Fitting a nanobody to an excisionase family protein

How does a binder grip a site made of loops and short strands, where nonpolar side chains lie among backbone groups that need hydrogen-bond partners? That is the problem posed by this excisionase family DNA binding protein from Haloactinospora alba. However plausible, all structures and binding effects here are computed, not measured.

Target: MSIPHSWPAPLLRPGDVAEVFGVTTSTVNVWVREGRLSPVVVTPGGHRRFLPDDVHTLLAAIHHQDGGGQA

Starting nanobody: QVQLVESGGGLVQAGGSLRLSCAASGYTDSILIMGWFRQAPGKEREGVAAMFIAPDRPLYADSVKGRFTISRDKGKNTVYLQMDSLKPEDTATYYCAAQYLGRGGEEEIQWGQGTQVTVSS

Folding the sequences together gives this model.
Amino acid sequence: MSIPHSWPAPLLRPGDVAEVFGVTTSTVNVWVREGRLSPVVVTPGGHRRFLPDDVHTLLAAIHHQDGGGQA
Amino acid sequence: QVQLVESGGGLVQAGGSLRLSCAASGYTDSILIMGWFRQAPGKEREGVAAMFIAPDRPLYADSVKGRFTISRDKGKNTVYLQMDSLKPEDTATYYCAAQYLGRGGEEEIQWGQGTQVTVSS
């Protein structure tokens, strides 16, 4: 696995991810449970952190699905 | 906060080896990532190797895979970069970086002062 392009930019908290997509943190938690998004670090306090690269990949995938026209 | 001390740079012939060290002190329990960047004159700083912590997961730039190895001393916040099969293209100032949770839970990055690595042909 290669160095992330975003490094050393800050990792994202679940709330930061939720804000990017305009959803709740509960939705982000569902995505993690379903394997659509995975944290790269769990802090000592047990809080998940995400790579900006992975979040942007998911955003692009969702945008493509919407642009693909499935109703 | 977090303080970083780098060591181990120097001059070596192509094909040689060096080992860099970076020791972190202070509030080290909050460190999320430790790793190495490098910058040659007239070039942009680039990531070389990173250790994502808890669980430990090493990552490498494609240009150094198979030649460089990052490792961490468990129980200490010290990372090492073993650099083998060195090439003149590896000549750069190498900077240790620690990405950590600061006061208030915001991520911060601390940079070392850099150590010179020069690889002669």

Numbering is sequential along each chain, not by antibody convention. Each step mutates the baseline, the best binder so far.

Step 1. Binder D29 grazes target P44, and binder G105 grazes target R13 and R49. Do D29R and G105Y together strengthen or weaken the complex?

Result: They are predicted to weaken it and are dropped. No reliable binding pose emerges, so the cause is unclear.

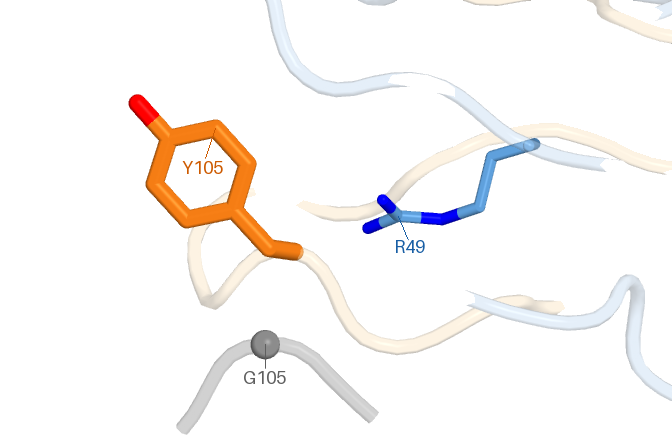
G105Y near target R49, with the old side chain gray, the new one orange and the target blue. These views use one predicted model apiece and draw its polar contacts as dashes; the text counts only contacts that most of the models share.

Step 2. Binder Q99 hydrogen-bonds to target W7 and the A9 backbone, while binder I109 rests on target P8. How do Q99R and I109L affect affinity?

Result: Predicted affinity decreases, and the baseline stands. The binder cannot be placed with confidence. Arginine may disrupt glutamine's hydrogen bonds, but either mutation could be responsible.

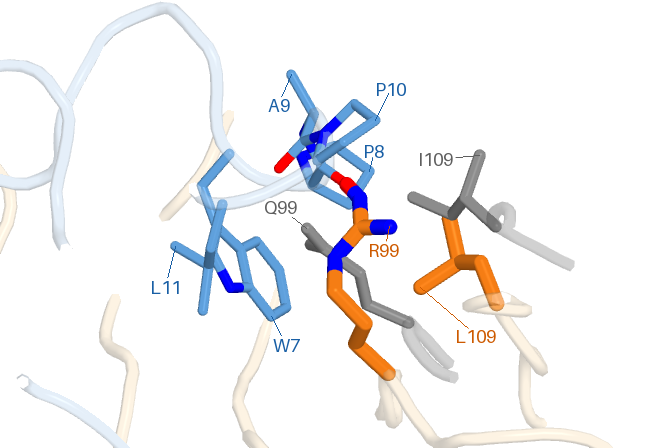
Q99R and I109L with target W7 through L11.

Step 3. Binder L59, in CDR2, lies against target M1 and P4. Does the binder bind better with L59G?

Result: Yes, it is predicted to, and L59G is kept. Glycine only brushes target M1 and I3, but binder P58 and Y60 gain backbone hydrogen bonds with M1, and binder F52 packs against it. Removing the side chain probably lets the backbones approach.

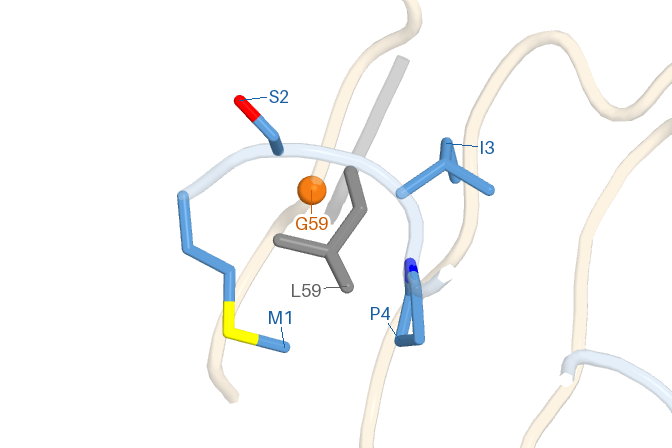
L59G with target M1 through P4.

Step 4. Binder F52 nestles among target M1, P4, V40, V41 and L51. What does F52Y do to the strength of the complex?

Result: It greatly weakens the modelled complex, so F52 stays. No dependable pose is found, but these nonpolar surroundings plausibly offer a buried hydroxyl no partner.

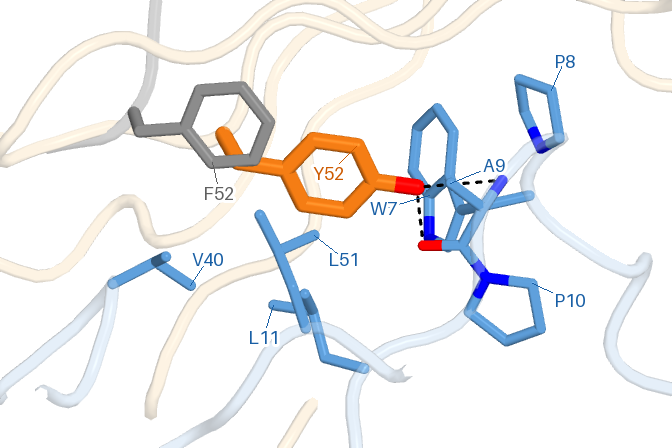
F52Y with target W7 through L11, V40 and L51.

Step 5. Binder A54, in CDR2, shares a backbone hydrogen bond with target V42. How would you characterise the impact of A54F on the bound state?

Result: Its computed stability is essentially unaltered, and the baseline stands. F54 keeps the bond and packs against target V41 and P44, but binder L32 and F52 lose packing on V41, and L32 on target T43. Gains and losses seem to cancel.

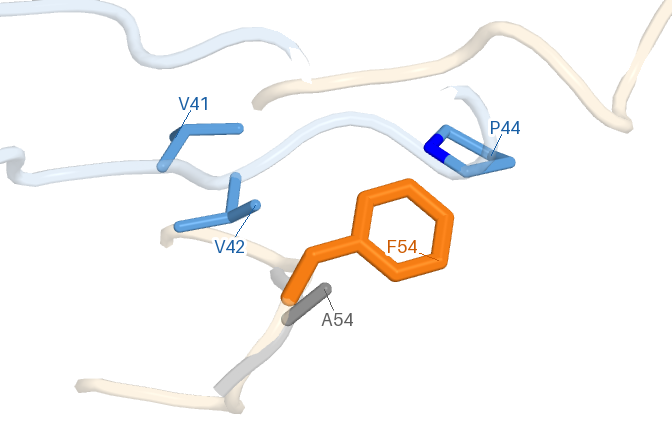
A54F with target V41, V42 and P44.

Step 6. Binder A54 still pairs with the target V42 backbone. Does A54G strengthen or weaken the complex?

Result: The prediction is a weaker complex with an uncertain pose, so glycine is discarded. Its flexibility may make the backbone pairing costlier to hold.

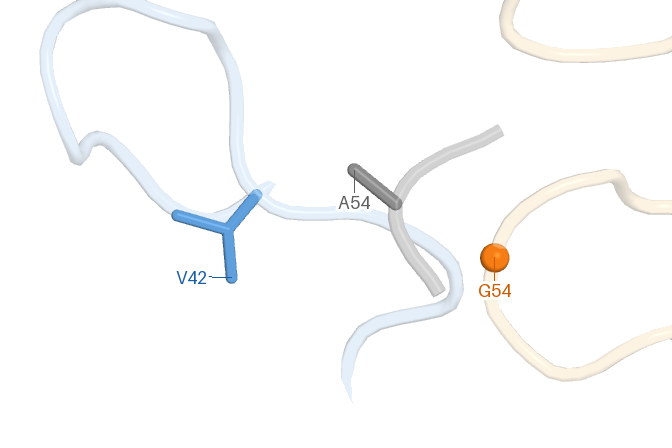
A54G with target V42.

Step 7. At that same contact with target V42, how does A54N affect affinity?

Result: Predicted affinity increases, and A54N joins the baseline. Asparagine keeps the pairing and adds a side-chain hydrogen bond to the V42 backbone. This apparently outweighs losing the salt bridge between binder E107 and target R49.

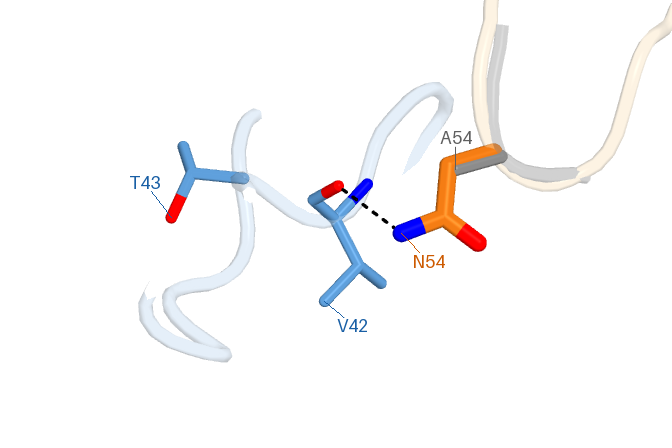
A54N with target V42 and T43.

Step 8. Binder S30, in CDR1, just reaches target P44. Does the binder bind better with S30W?

Result: No, predicted binding is about the same, so S30 stays. Tryptophan lies against P44, but the contacts do not explain why this brings no benefit.

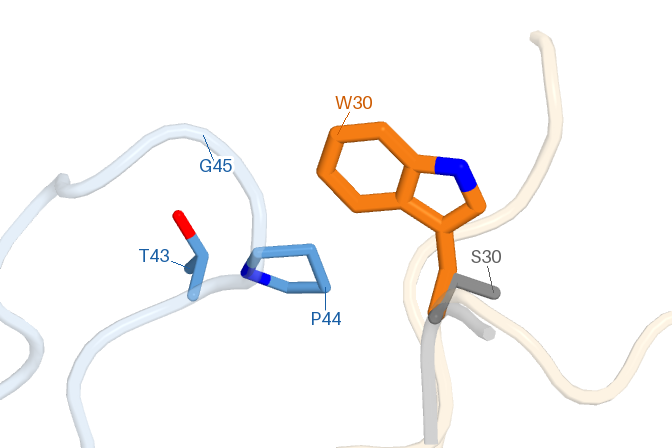
S30W with target T43, P44 and G45.

Step 9. Binder P58 shares a backbone hydrogen bond with target M1. What does P58S do to the strength of the complex?

Result: Nothing notable is predicted, and P58 stays. Serine preserves the bond, which presumably does not need proline's ring.

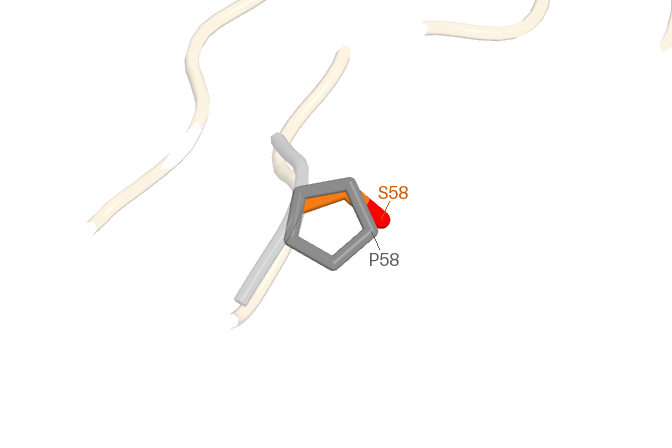
P58S, with no target residue close enough to draw.

Step 10. Binder N54 and P58 hydrogen-bond to target V42 and M1, respectively. What is the impact of N54D with P58T on the bound state?

Result: The modelled bound state is greatly destabilised, and both are dropped. D54 keeps only its backbone bond, T58 scarcely meets M1, and binder Q99 loses a hydrogen bond to the target P8 backbone, although the salt bridge returns. Aspartate's lack of a side-chain donor may matter, but so may threonine's branching.

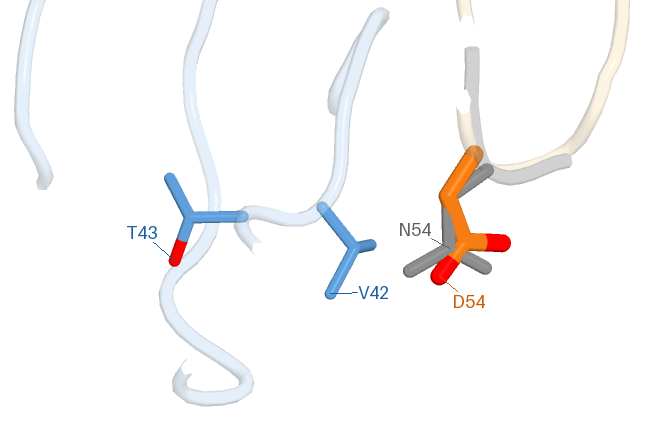
N54D with target V42 and T43.

Step 11. Binder D29 skims target P44, and binder A50 sits against target W7. Do D29N and A50I strengthen or weaken the complex?

Result: They are predicted to strengthen it, and both are kept. N29 remains peripheral, while I50 reaches target I3, P4 and W7. Binder F52 and K65 lose packing on target P4 and S2, respectively, and binder P58 loses its bond to target M1. Better nonpolar filling is a likely explanation, though this step cannot separate the mutations.

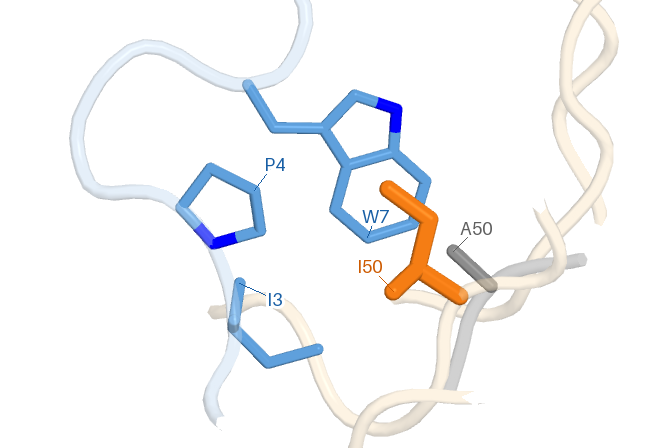
A50I with target I3, P4 and W7.

Step 12. Binder I50 contacts target I3, P4 and W7, and binder F52 contacts target M1, V40, V41 and L51. Is binding better with I50L and F52L?

Result: No, it is predicted to be worse, and neither is kept. L50 retains its partners and binder P58 regains its bond to M1, but L52 misses L51. The smaller side chain may underfill this space, though either mutation could contribute.

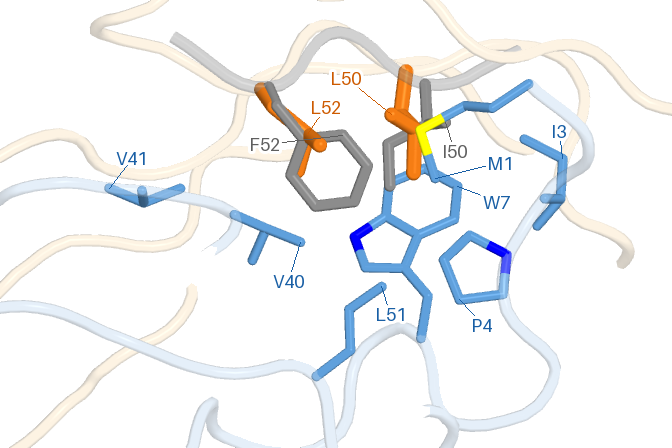
I50L and F52L with target M1, I3, P4, W7, V40, V41 and L51.

Step 13. Binder R57 lightly contacts target P39 and V40, as binder G59 does target M1 and I3. What do R57L and G59L do to the strength of the complex?

Result: They greatly weaken the computed complex, and the baseline stands. L57 has no lasting contact, while L59 presses against M1 and I3. Binder F52 loses its packing on M1, and binder Y60 and Q99 lose hydrogen bonds to target M1 and P8, respectively. The salt bridge returns, as does a bond from binder D62 to target S2. Step 3 suggests that leucine obstructs backbone pairing, though R57L may also cost something.

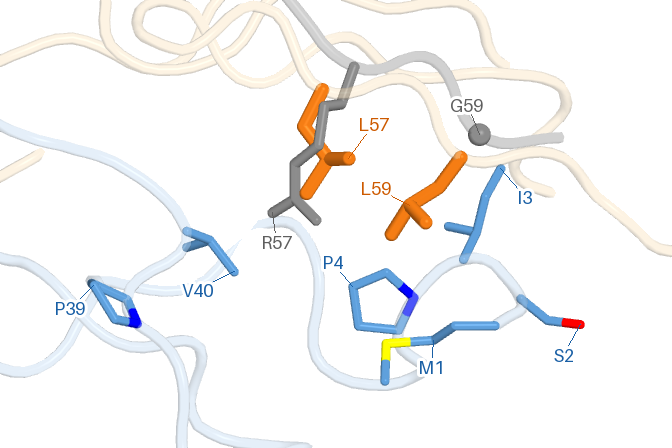
R57L and G59L with target M1 through P4, P39 and V40.

Step 14. Binder I33, in CDR1, leans on target W7 and L11. How does I33T affect affinity?

Result: Expected affinity decreases, so I33 stays. Threonine merely grazes W7, although binder F52 regains target P4. It is probably too small and polar for this patch.

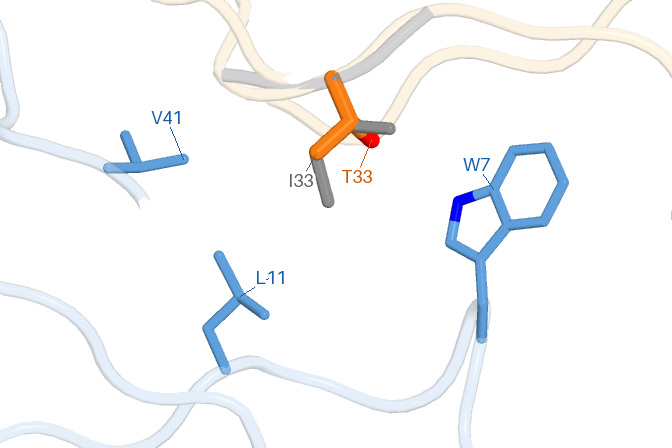
I33T with target W7, L11 and V41.

Step 15. Binder N29 brushes target P44, while binder D56 has no persistent target contact. How would you characterise the impact of N29I with D56E?

Result: The modelled bound state is stabilised, and both are carried forward. I29 packs against P44, while E56 still lacks a steady partner. The nonpolar contact may explain the gain, but neither mutation is tested alone.

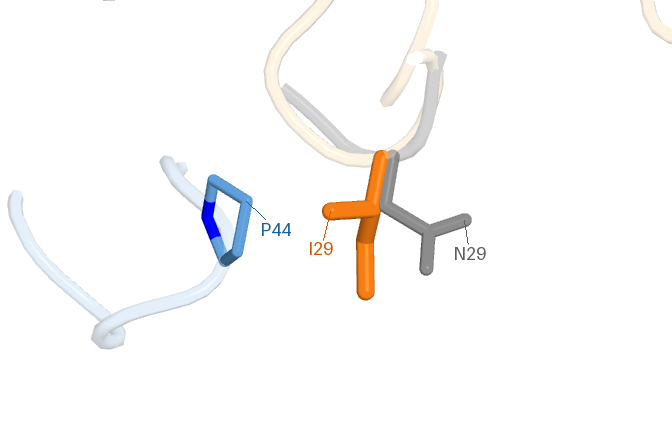
N29I with target P44.

Step 16. Binder I50 spans target I3, P4 and W7. Does I50A strengthen or weaken the complex?

Result: It weakens the predicted complex, so I50 stays. Alanine reaches only W7, although binder F52 and W111 pick up target P4 and P8, respectively. This isolates a benefit of isoleucine, probably its fuller packing.

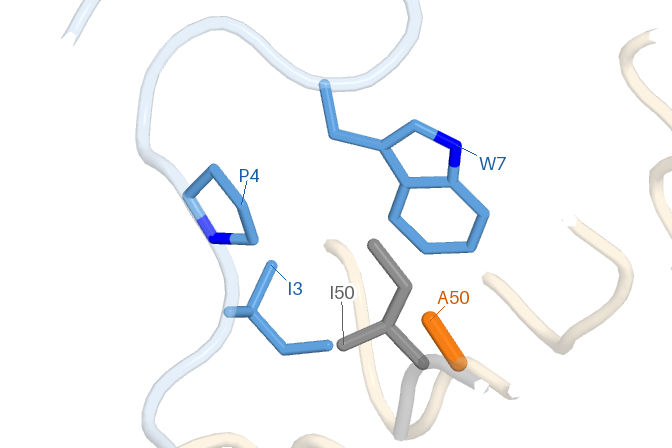
I50A with target I3, P4 and W7.

The best design carries D29I, A50I, A54N, D56E and L59G. It is predicted to bind far better than the start, with a confidently modelled interface.

Final nanobody: QVQLVESGGGLVQAGGSLRLSCAASGYTISILIMGWFRQAPGKEREGVAIMFINPERPGYADSVKGRFTISRDKGKNTVYLQMDSLKPEDTATYYCAAQYLGRGGEEEIQWGQGTQVTVSS

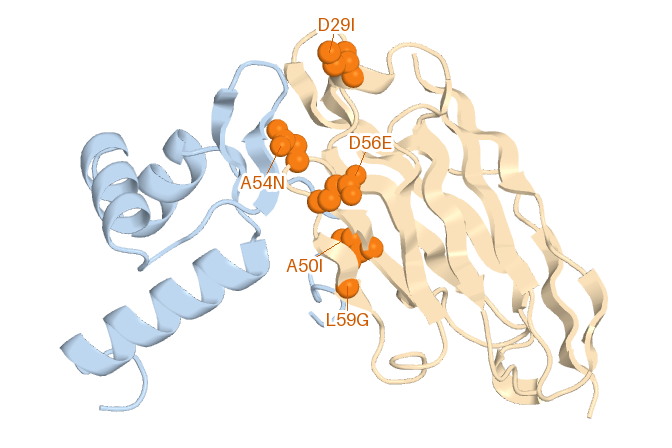
The final complex, with the target pale blue, the binder pale orange and side chains that differ from the start as orange spheres.

The predictions favor closely fitted nonpolar side chains: binder I33 and I50 around target W7, binder F52 against target M1, V40 and V41, and possibly binder I29 on target P44. They also favor hydrogen bonds to the target backbone, with asparagine at binder position 54 reaching V42, and glycine at 59 apparently letting binder Y60 pair with target M1. Binder F37, Q99, E107 and I109 cover target W7 through L11, though none is tested alone.

In the binder, the predictions argue against tyrosine at 52, glycine at 54, leucine at 59 and smaller side chains at 33 or 50. Added aromatic bulk near target P44 brings no computed gain, and the salt bridge to target R49 appears to matter less than snug packing and backbone pairing.